Minibinder variants against the flagellar chaperone FliS

The target is the flagellar secretion chaperone FliS from Xanthomonadaceae.

Target sequence: MLGSSRRYAEQYRKLEVSGNVMDADPHRLVALLLSGACERIRLAKACLDQGDLARKGKAIGEACAIVGHLNGSLDHEAGGELAGNLSSLYDYLVQRLTEANLHNDHAALDEALGLLGEIDAAWNAIPAEQRQAAPAVLETAR

Starting binder sequence: MDYENITKKEIDEYLDKLEKKVKETKNPEREEVFYEIADNILELFDKGEITPEVLKFKLFIIEILIILLD

Predicted complex (target, then binder):
């Protein structure tokens, strides 16, 4: 049983890498990052409710890293004002998550999750072919 | 727009404008997302629980739904 679990993990990683390289849609990659950041904030809220401050801090740190990656992937030359506005929103999210972590502030986590969840929902509502019309905001492979 | 001093009437009027644009997409999923965000904005505004910064960001998120149209 133990040996099979390690082999399964290795196979999973190979498939993930192959999918990301060959079939990765940049717009789907952004959707996965947004969803992952939301999951980390939800975990942080649950950990805070349980008094597990170590896991809470880890989850918040991971959410900040994901949002920072999204921010760093913006193409400001192609996106102009849209990329600038989205960068400001991502900066605000990291600031609010940092404040929530420092003060164990449920309201700050709720606000950050609400905004990020709304970005995620808006992004997923747009068909993939139409998302190509805004490459500057969502190009992760640049 | 003056998010520090915006009135509920001005928010309602702006959301009505955005609703018309979202409906022009003829995309039920975009409409659903619009109504969820718009309802949240109005609820938080009525409770006095929304800051100008958060209001600005939520309205910008709705505009993303429309800007990537066509």
């Amino acid at each position: 049983m133990l040996g099979s679990s390690r082999r399964y993990a290795e196979q999973y990683r190979k498939l993930e890498v192959s999918g990301n390289v060959m079939d990765a849609d940049p717009h789907r990659l952004v959707a996965l990052l947004l969803s992952g950041a939301c999951e980390r904030i939800r975990l942080a809220k649950a950990c805070l409710d349980q008094g597990d401050l170590a896991r809470k801090g880890k989850a918040i740190g991971e959410a900040c890293a994901i949002v920072g990656h999204l921010n760093g992937s913006l193409d400001h030359e192609a996106g102009g004002e849209l990329a600038g506005n989205l960068s400001s929103l991502y900066d605000y999210l990291v600031q609010r998550l940092t404040e929530a972590n420092l003060h164990n502030d449920h309201a700050a986590l709720d606000e950050a999750l609400g905004l990020l969840g709304e970005i995620d929902a808006a992004w997923n509502a747009i068909p993939a072919e139409q998302r190509q019309a805004a490459p500057a905001v969502l190009e992760t492979a640049r | 727009m003056d998010y520090e001093n915006i009135t509920k009437k001005e928010i309602d009027e702006y959301l009505d404008k955005l609703e018309k644009k979202v409906k022009e997409t003829k995309n039920p999923e975009r409409e659903e997302v619009f109504y969820e965000i718009a309802d949240n904005i109005l609820e938080l505004f009525d409770k006095g629980e929304i800051t100008p910064e958060v209001l600005k960001f939520k309205l910008f998120i709705i505009e993303i739904l429309i800007i990537l149209l066509d």

All structures and binding outcomes here are computed, not measured.

Q: Binder Val33 rests against target Ala121. Should V33K be considered a downgrade from the starting design, our first incumbent?

A: Yes, a large predicted downgrade, with no reliable binding pose. Long, charged lysine probably fits poorly against this small nonpolar patch.

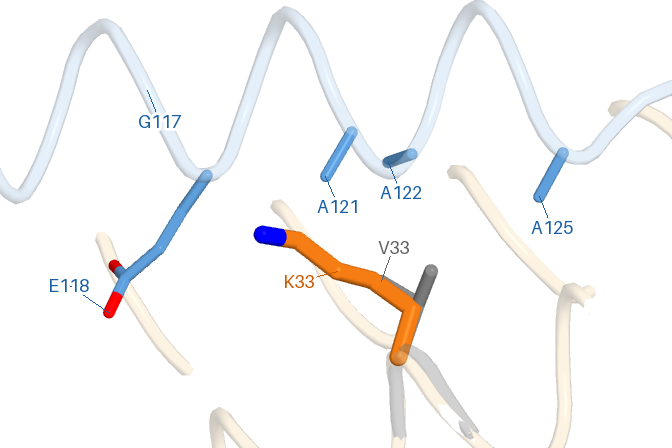
V33K overlaid on the earlier pose near target Ala121, with the old side chain gray, the new one orange and target residues blue. Each close-up shows one of several predicted models, with close polar atoms joined by dashes; the discussion ignores those that don't recur across predictions.

Q: Binder Ile67 has no consistent target contact. Is I67W expected to increase affinity?

A: No, a steep decrease is expected, and the binder cannot be placed with confidence. Tryptophan may be too bulky here.

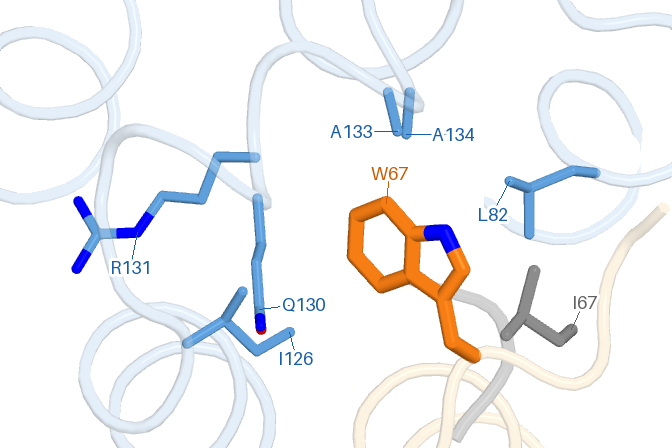
I67W overlaid on the earlier pose near target Leu82 and Ile126.

Q: Binder Asn40 grazes target Glu118, and binder Leu68 meets target Ile126. Does N40R with L68V leave affinity intact?

A: No, predicted affinity drops sharply, and no convincing complex emerges. Valine may fall short of its partner, but either mutation could be responsible.

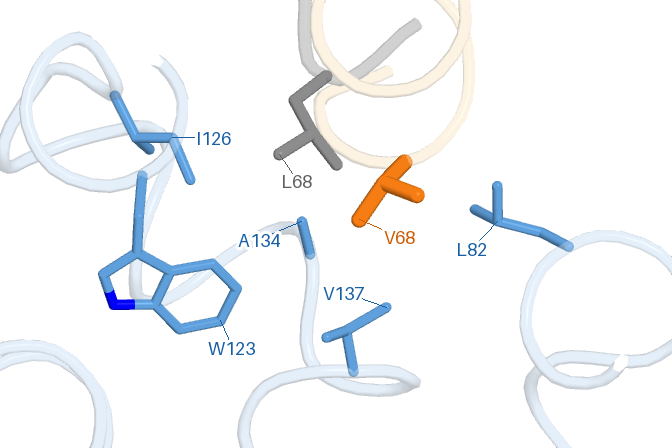
L68V near target Trp123 and Ile126.

Q: Binder Arg30 touches target Ala125 and hydrogen-bonds to Gln130, while binder Ile37 lies against target Glu118. Which binds more strongly, the design with R30I and I37L or the incumbent?

A: The incumbent, by a wide predicted margin. The variant has no dependable pose, and the two effects cannot be separated.

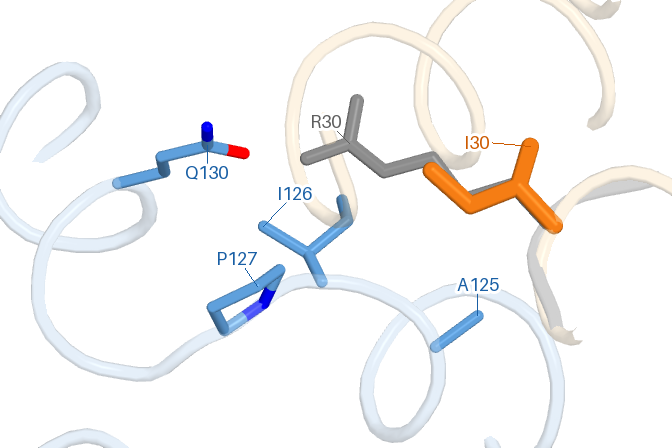
R30I overlaid on the earlier pose near target Ala125 and Gln130.

Q: Binder Phe60 covers target Leu82, Asn85, Leu86 and Leu89, and binder Arg30 meets target Ala125 and Gln130. Is R30I with F60I a downgrade?

A: Yes, a severe one is predicted, with the binder's placement uncertain. Both designs containing R30I fare badly, though neither isolates it.

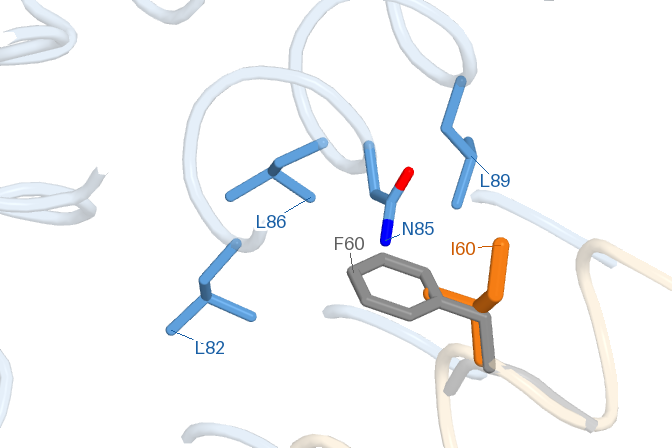
F60I overlaid on the earlier pose near target Leu82, Asn85, Leu86 and Leu89.

Q: Neither Ile67 nor Leu69 of the binder steadily touches the target. Should I67Y with L69T raise affinity?

A: Yes, an increase is expected, and this becomes the incumbent. Binder Tyr67 leans on target Leu82, and binder Thr69 brushes target Gln130. Tyrosine may fit where the larger tryptophan does not, although L69T could contribute.

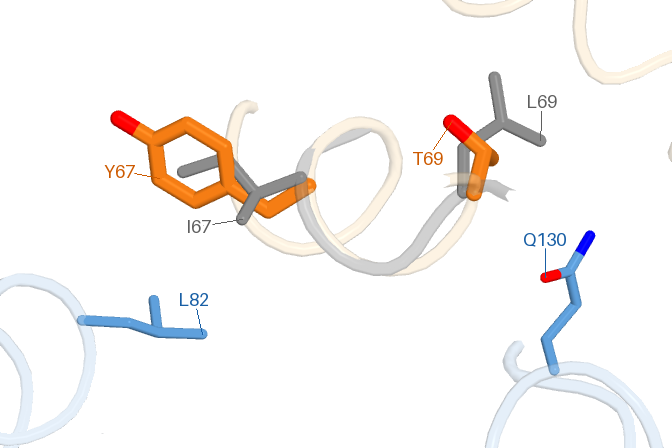
I67Y and L69T near target Leu82 and Gln130, with the old binder overlaid on the new pose.

Q: Binder Asp39 lacks a stable target contact, while binder Phe57 sits against target Ser88, Leu89 and Tyr92. Does affinity survive D39K with F57Y?

A: No, modelled affinity falls steeply, and no trustworthy pose remains. The charge reversal, the added hydroxyl or both could be the cause.

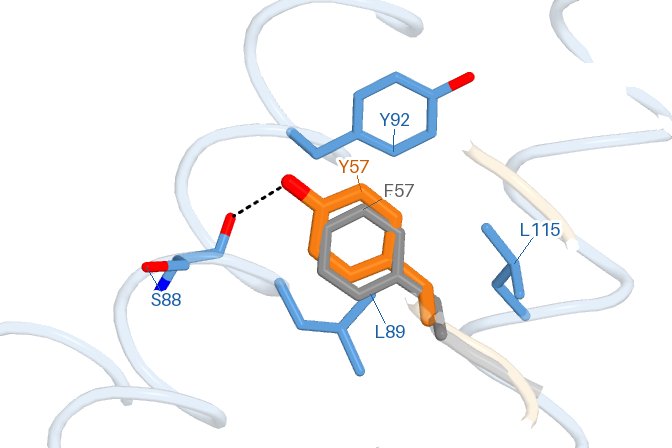
F57Y near target Ser88, Leu89 and Tyr92.

Q: Binder Glu36 makes no lasting target contact, and binder Ile64 only skims target Leu82 and Ile126. How does E36S with I64F rank against the incumbent?

A: The variant is predicted to bind far more strongly, and both mutations are kept. Binder Phe64 nestles against target Leu82, Ala122 and Trp123, while binder Ser36 remains unengaged. Binder Arg30 gains target Pro127, and binder Leu68 trades target Ala134 for Trp123. The ring plausibly fills a hydrophobic hollow, though its effect is not isolated.

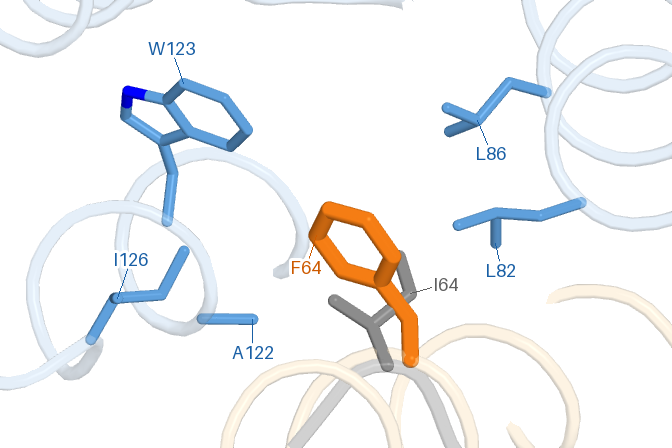
I64F near target Leu82, Ala122 and Trp123.

Q: Binder Arg30 now touches target Ala125 and Pro127, hydrogen-bonding to the former's backbone. Binder Phe57 still meets target Ser88, Leu89 and Tyr92. Is R30I with F57D a step down?

A: Yes, a large predicted step down, without a credible pose. Placing a charge against target Leu89 is probably costly, but R30I may share the blame.

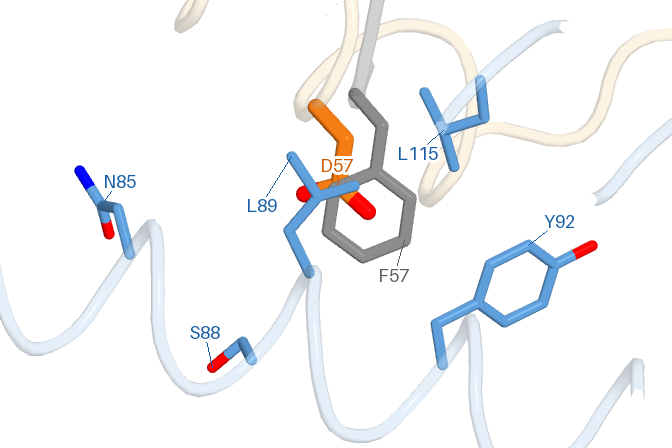
F57D near target Ser88, Leu89 and Tyr92.

Q: Binder Arg30 contacts target Ala125 and Pro127, and binder Val33 contacts target Ala121. Is R30V with V33Y expected to increase affinity?

A: No, a large decrease is expected, and the complex is poorly defined. As with lysine, excess size at position 33 is one possible cause.

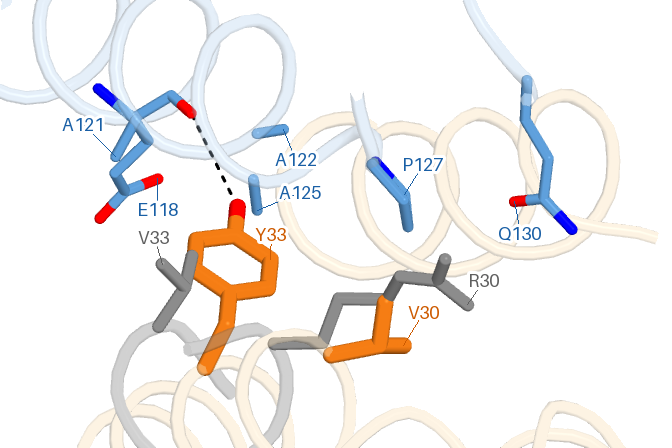
V33Y and R30V near target Ala121, Ala125 and Pro127.

Q: Binder Arg30 retains its backbone hydrogen bond and its packing at target Ala125 and Pro127. Does R30A leave affinity unchanged?

A: No, predicted affinity rises greatly, giving a new incumbent. Binder Ala30 hardly reaches target Ala125, but binder Asn27 now hydrogen-bonds to that residue's backbone and binder Thr69 rests against it. Binder Leu68 gains target Ala122, while binder Phe64 loses target Leu82 and Ala122. Small, helix-friendly alanine may let its neighbours settle in a way that branched isoleucine or valine might not.

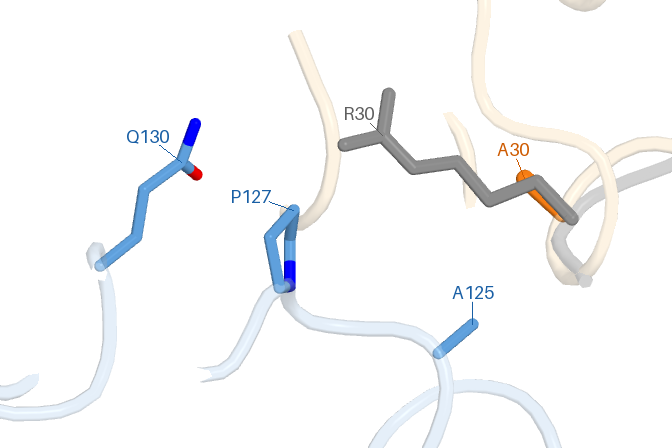
R30A near target Ala125, Pro127 and Gln130.

Q: Binder Phe57 touches target Ser88, Leu89 and Tyr92, and binder Thr69 touches target Ala125. Which binds more strongly, F57Y with T69N or the incumbent?

A: Neither; they are predicted to be about equal, so the incumbent stays. Binder Tyr57 keeps the ring's contacts and hydrogen-bonds to the backbone of target Ser88, while binder Asn69 makes only glancing contacts. Tyrosine thus seems tolerable, casting suspicion on D39K earlier, although the surrounding sequence differs.

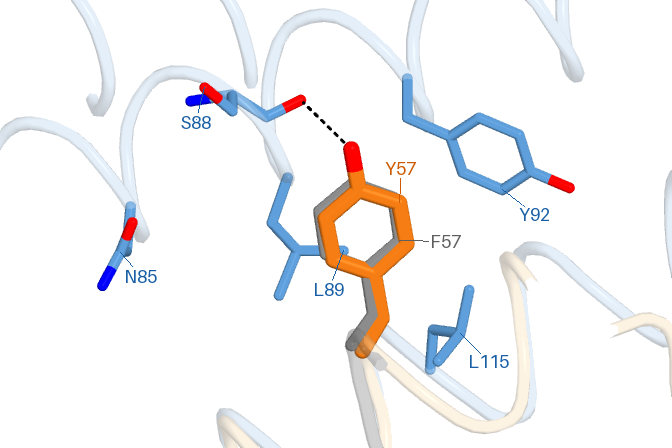
F57Y near target Ser88, Leu89, Tyr92 and Leu115.

Q: Binder Leu68 lies among target Ala122, Trp123, Ile126 and Pro135. Should L68M count as a downgrade?

A: No, it is a lateral move in the prediction and is not kept. Of those partners, methionine holds only Ile126. Binder Phe64 exchanges target Leu86 for Leu82 and Ala122, perhaps compensating.

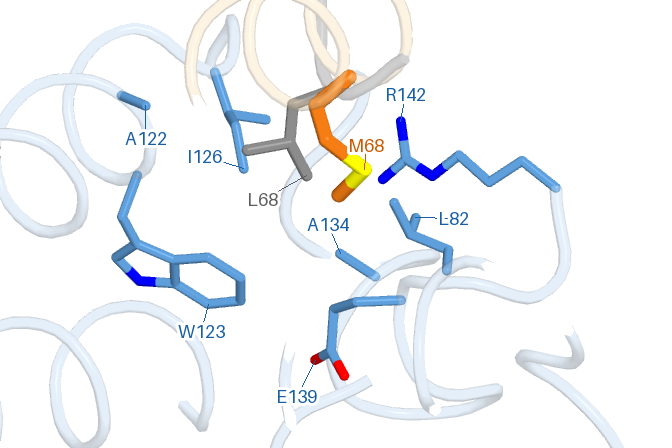
L68M near target Ala122, Trp123 and Ile126.

Q: Binder Val33 still sits on target Ala121. Is V33Y alone expected to increase affinity?

A: No, a large decrease is expected. Tyrosine touches target Ala121 and Ala125, and binder Phe64 regains target Leu82 and Ala122, so the contacts do not explain the loss. The site may simply suit a compact side chain.

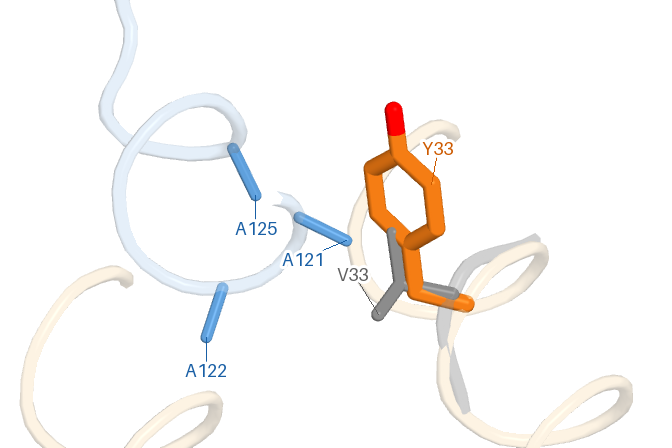
V33Y near target Ala121, Ala122 and Ala125.

Q: Binder Glu53 lies against target Tyr92. Does E53V preserve affinity?

A: Yes, computed affinity is essentially intact, and the incumbent stays. Valine touches the same ring, suggesting that this contact needs no charge.

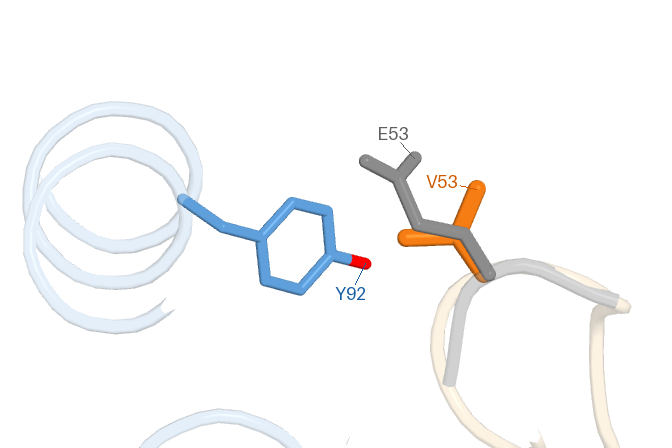
E53V beside target Tyr92.

Q: Binder Asn27, in a loop, hydrogen-bonds to the backbone of target Ala125. Binder Phe60 covers target Leu82, Asn85, Leu86 and Leu89. How does N27T with F60Q rank against the incumbent?

A: They look equivalent in the prediction, and neither mutation is kept. Binder Thr27 instead meets target Pro127, binder Gln60 retains only target Asn85, and binder Phe64 gains target Leu138. The new contacts may offset those lost.

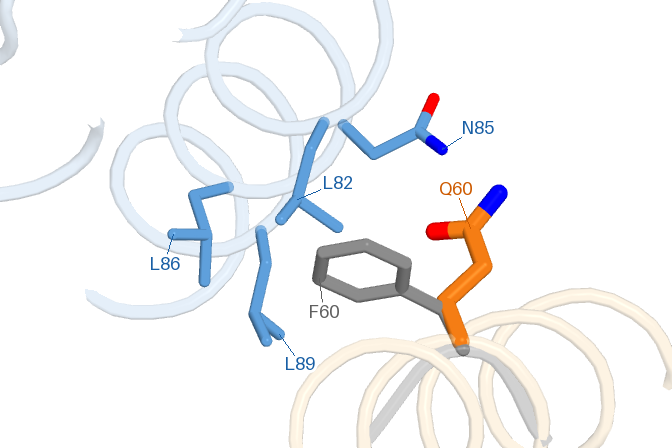
F60Q near target Leu82, Asn85, Leu86 and Leu89.

The best design carries R30A, E36S, I64F, I67Y and L69T, and is predicted to bind far better than the start.

Final sequence: MDYENITKKEIDEYLDKLEKKVKETKNPEAEEVFYSIADNILELFDKGEITPEVLKFKLFIIEFLIYLTD

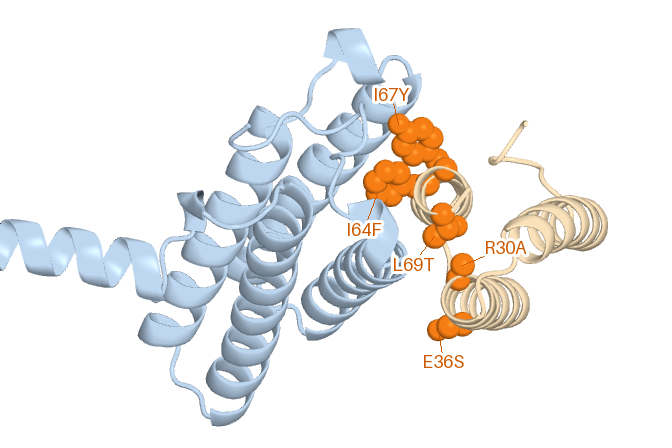
The final complex, with the target pale blue, the binder pale orange and side chains that differ from the start as orange spheres.

The predictions favor a largely hydrophobic face on the binder's third helix, laid against the target's helices. They favor an aromatic ring at binder position 57 for target Leu89 and Tyr92, phenylalanine at 64 for target Leu86 and Trp123, and tyrosine at 67 for target Leu82, though each preference rests on paired mutations. Binder Ile61, Leu65 and Leu68 extend this face, and binder Lys58 forms a salt bridge with target Glu118.

On the binder's second helix, the predictions favor small residues facing target Ala125 and Ala121: alanine at 30 and valine at 33. There is latitude for valine at binder position 53, methionine at 68 and, alongside N27T, glutamine at 60. The predictions argue against arginine at 30, large residues at 33 and tryptophan at 67, and less certainly against aspartate at 57 or lysine at 39.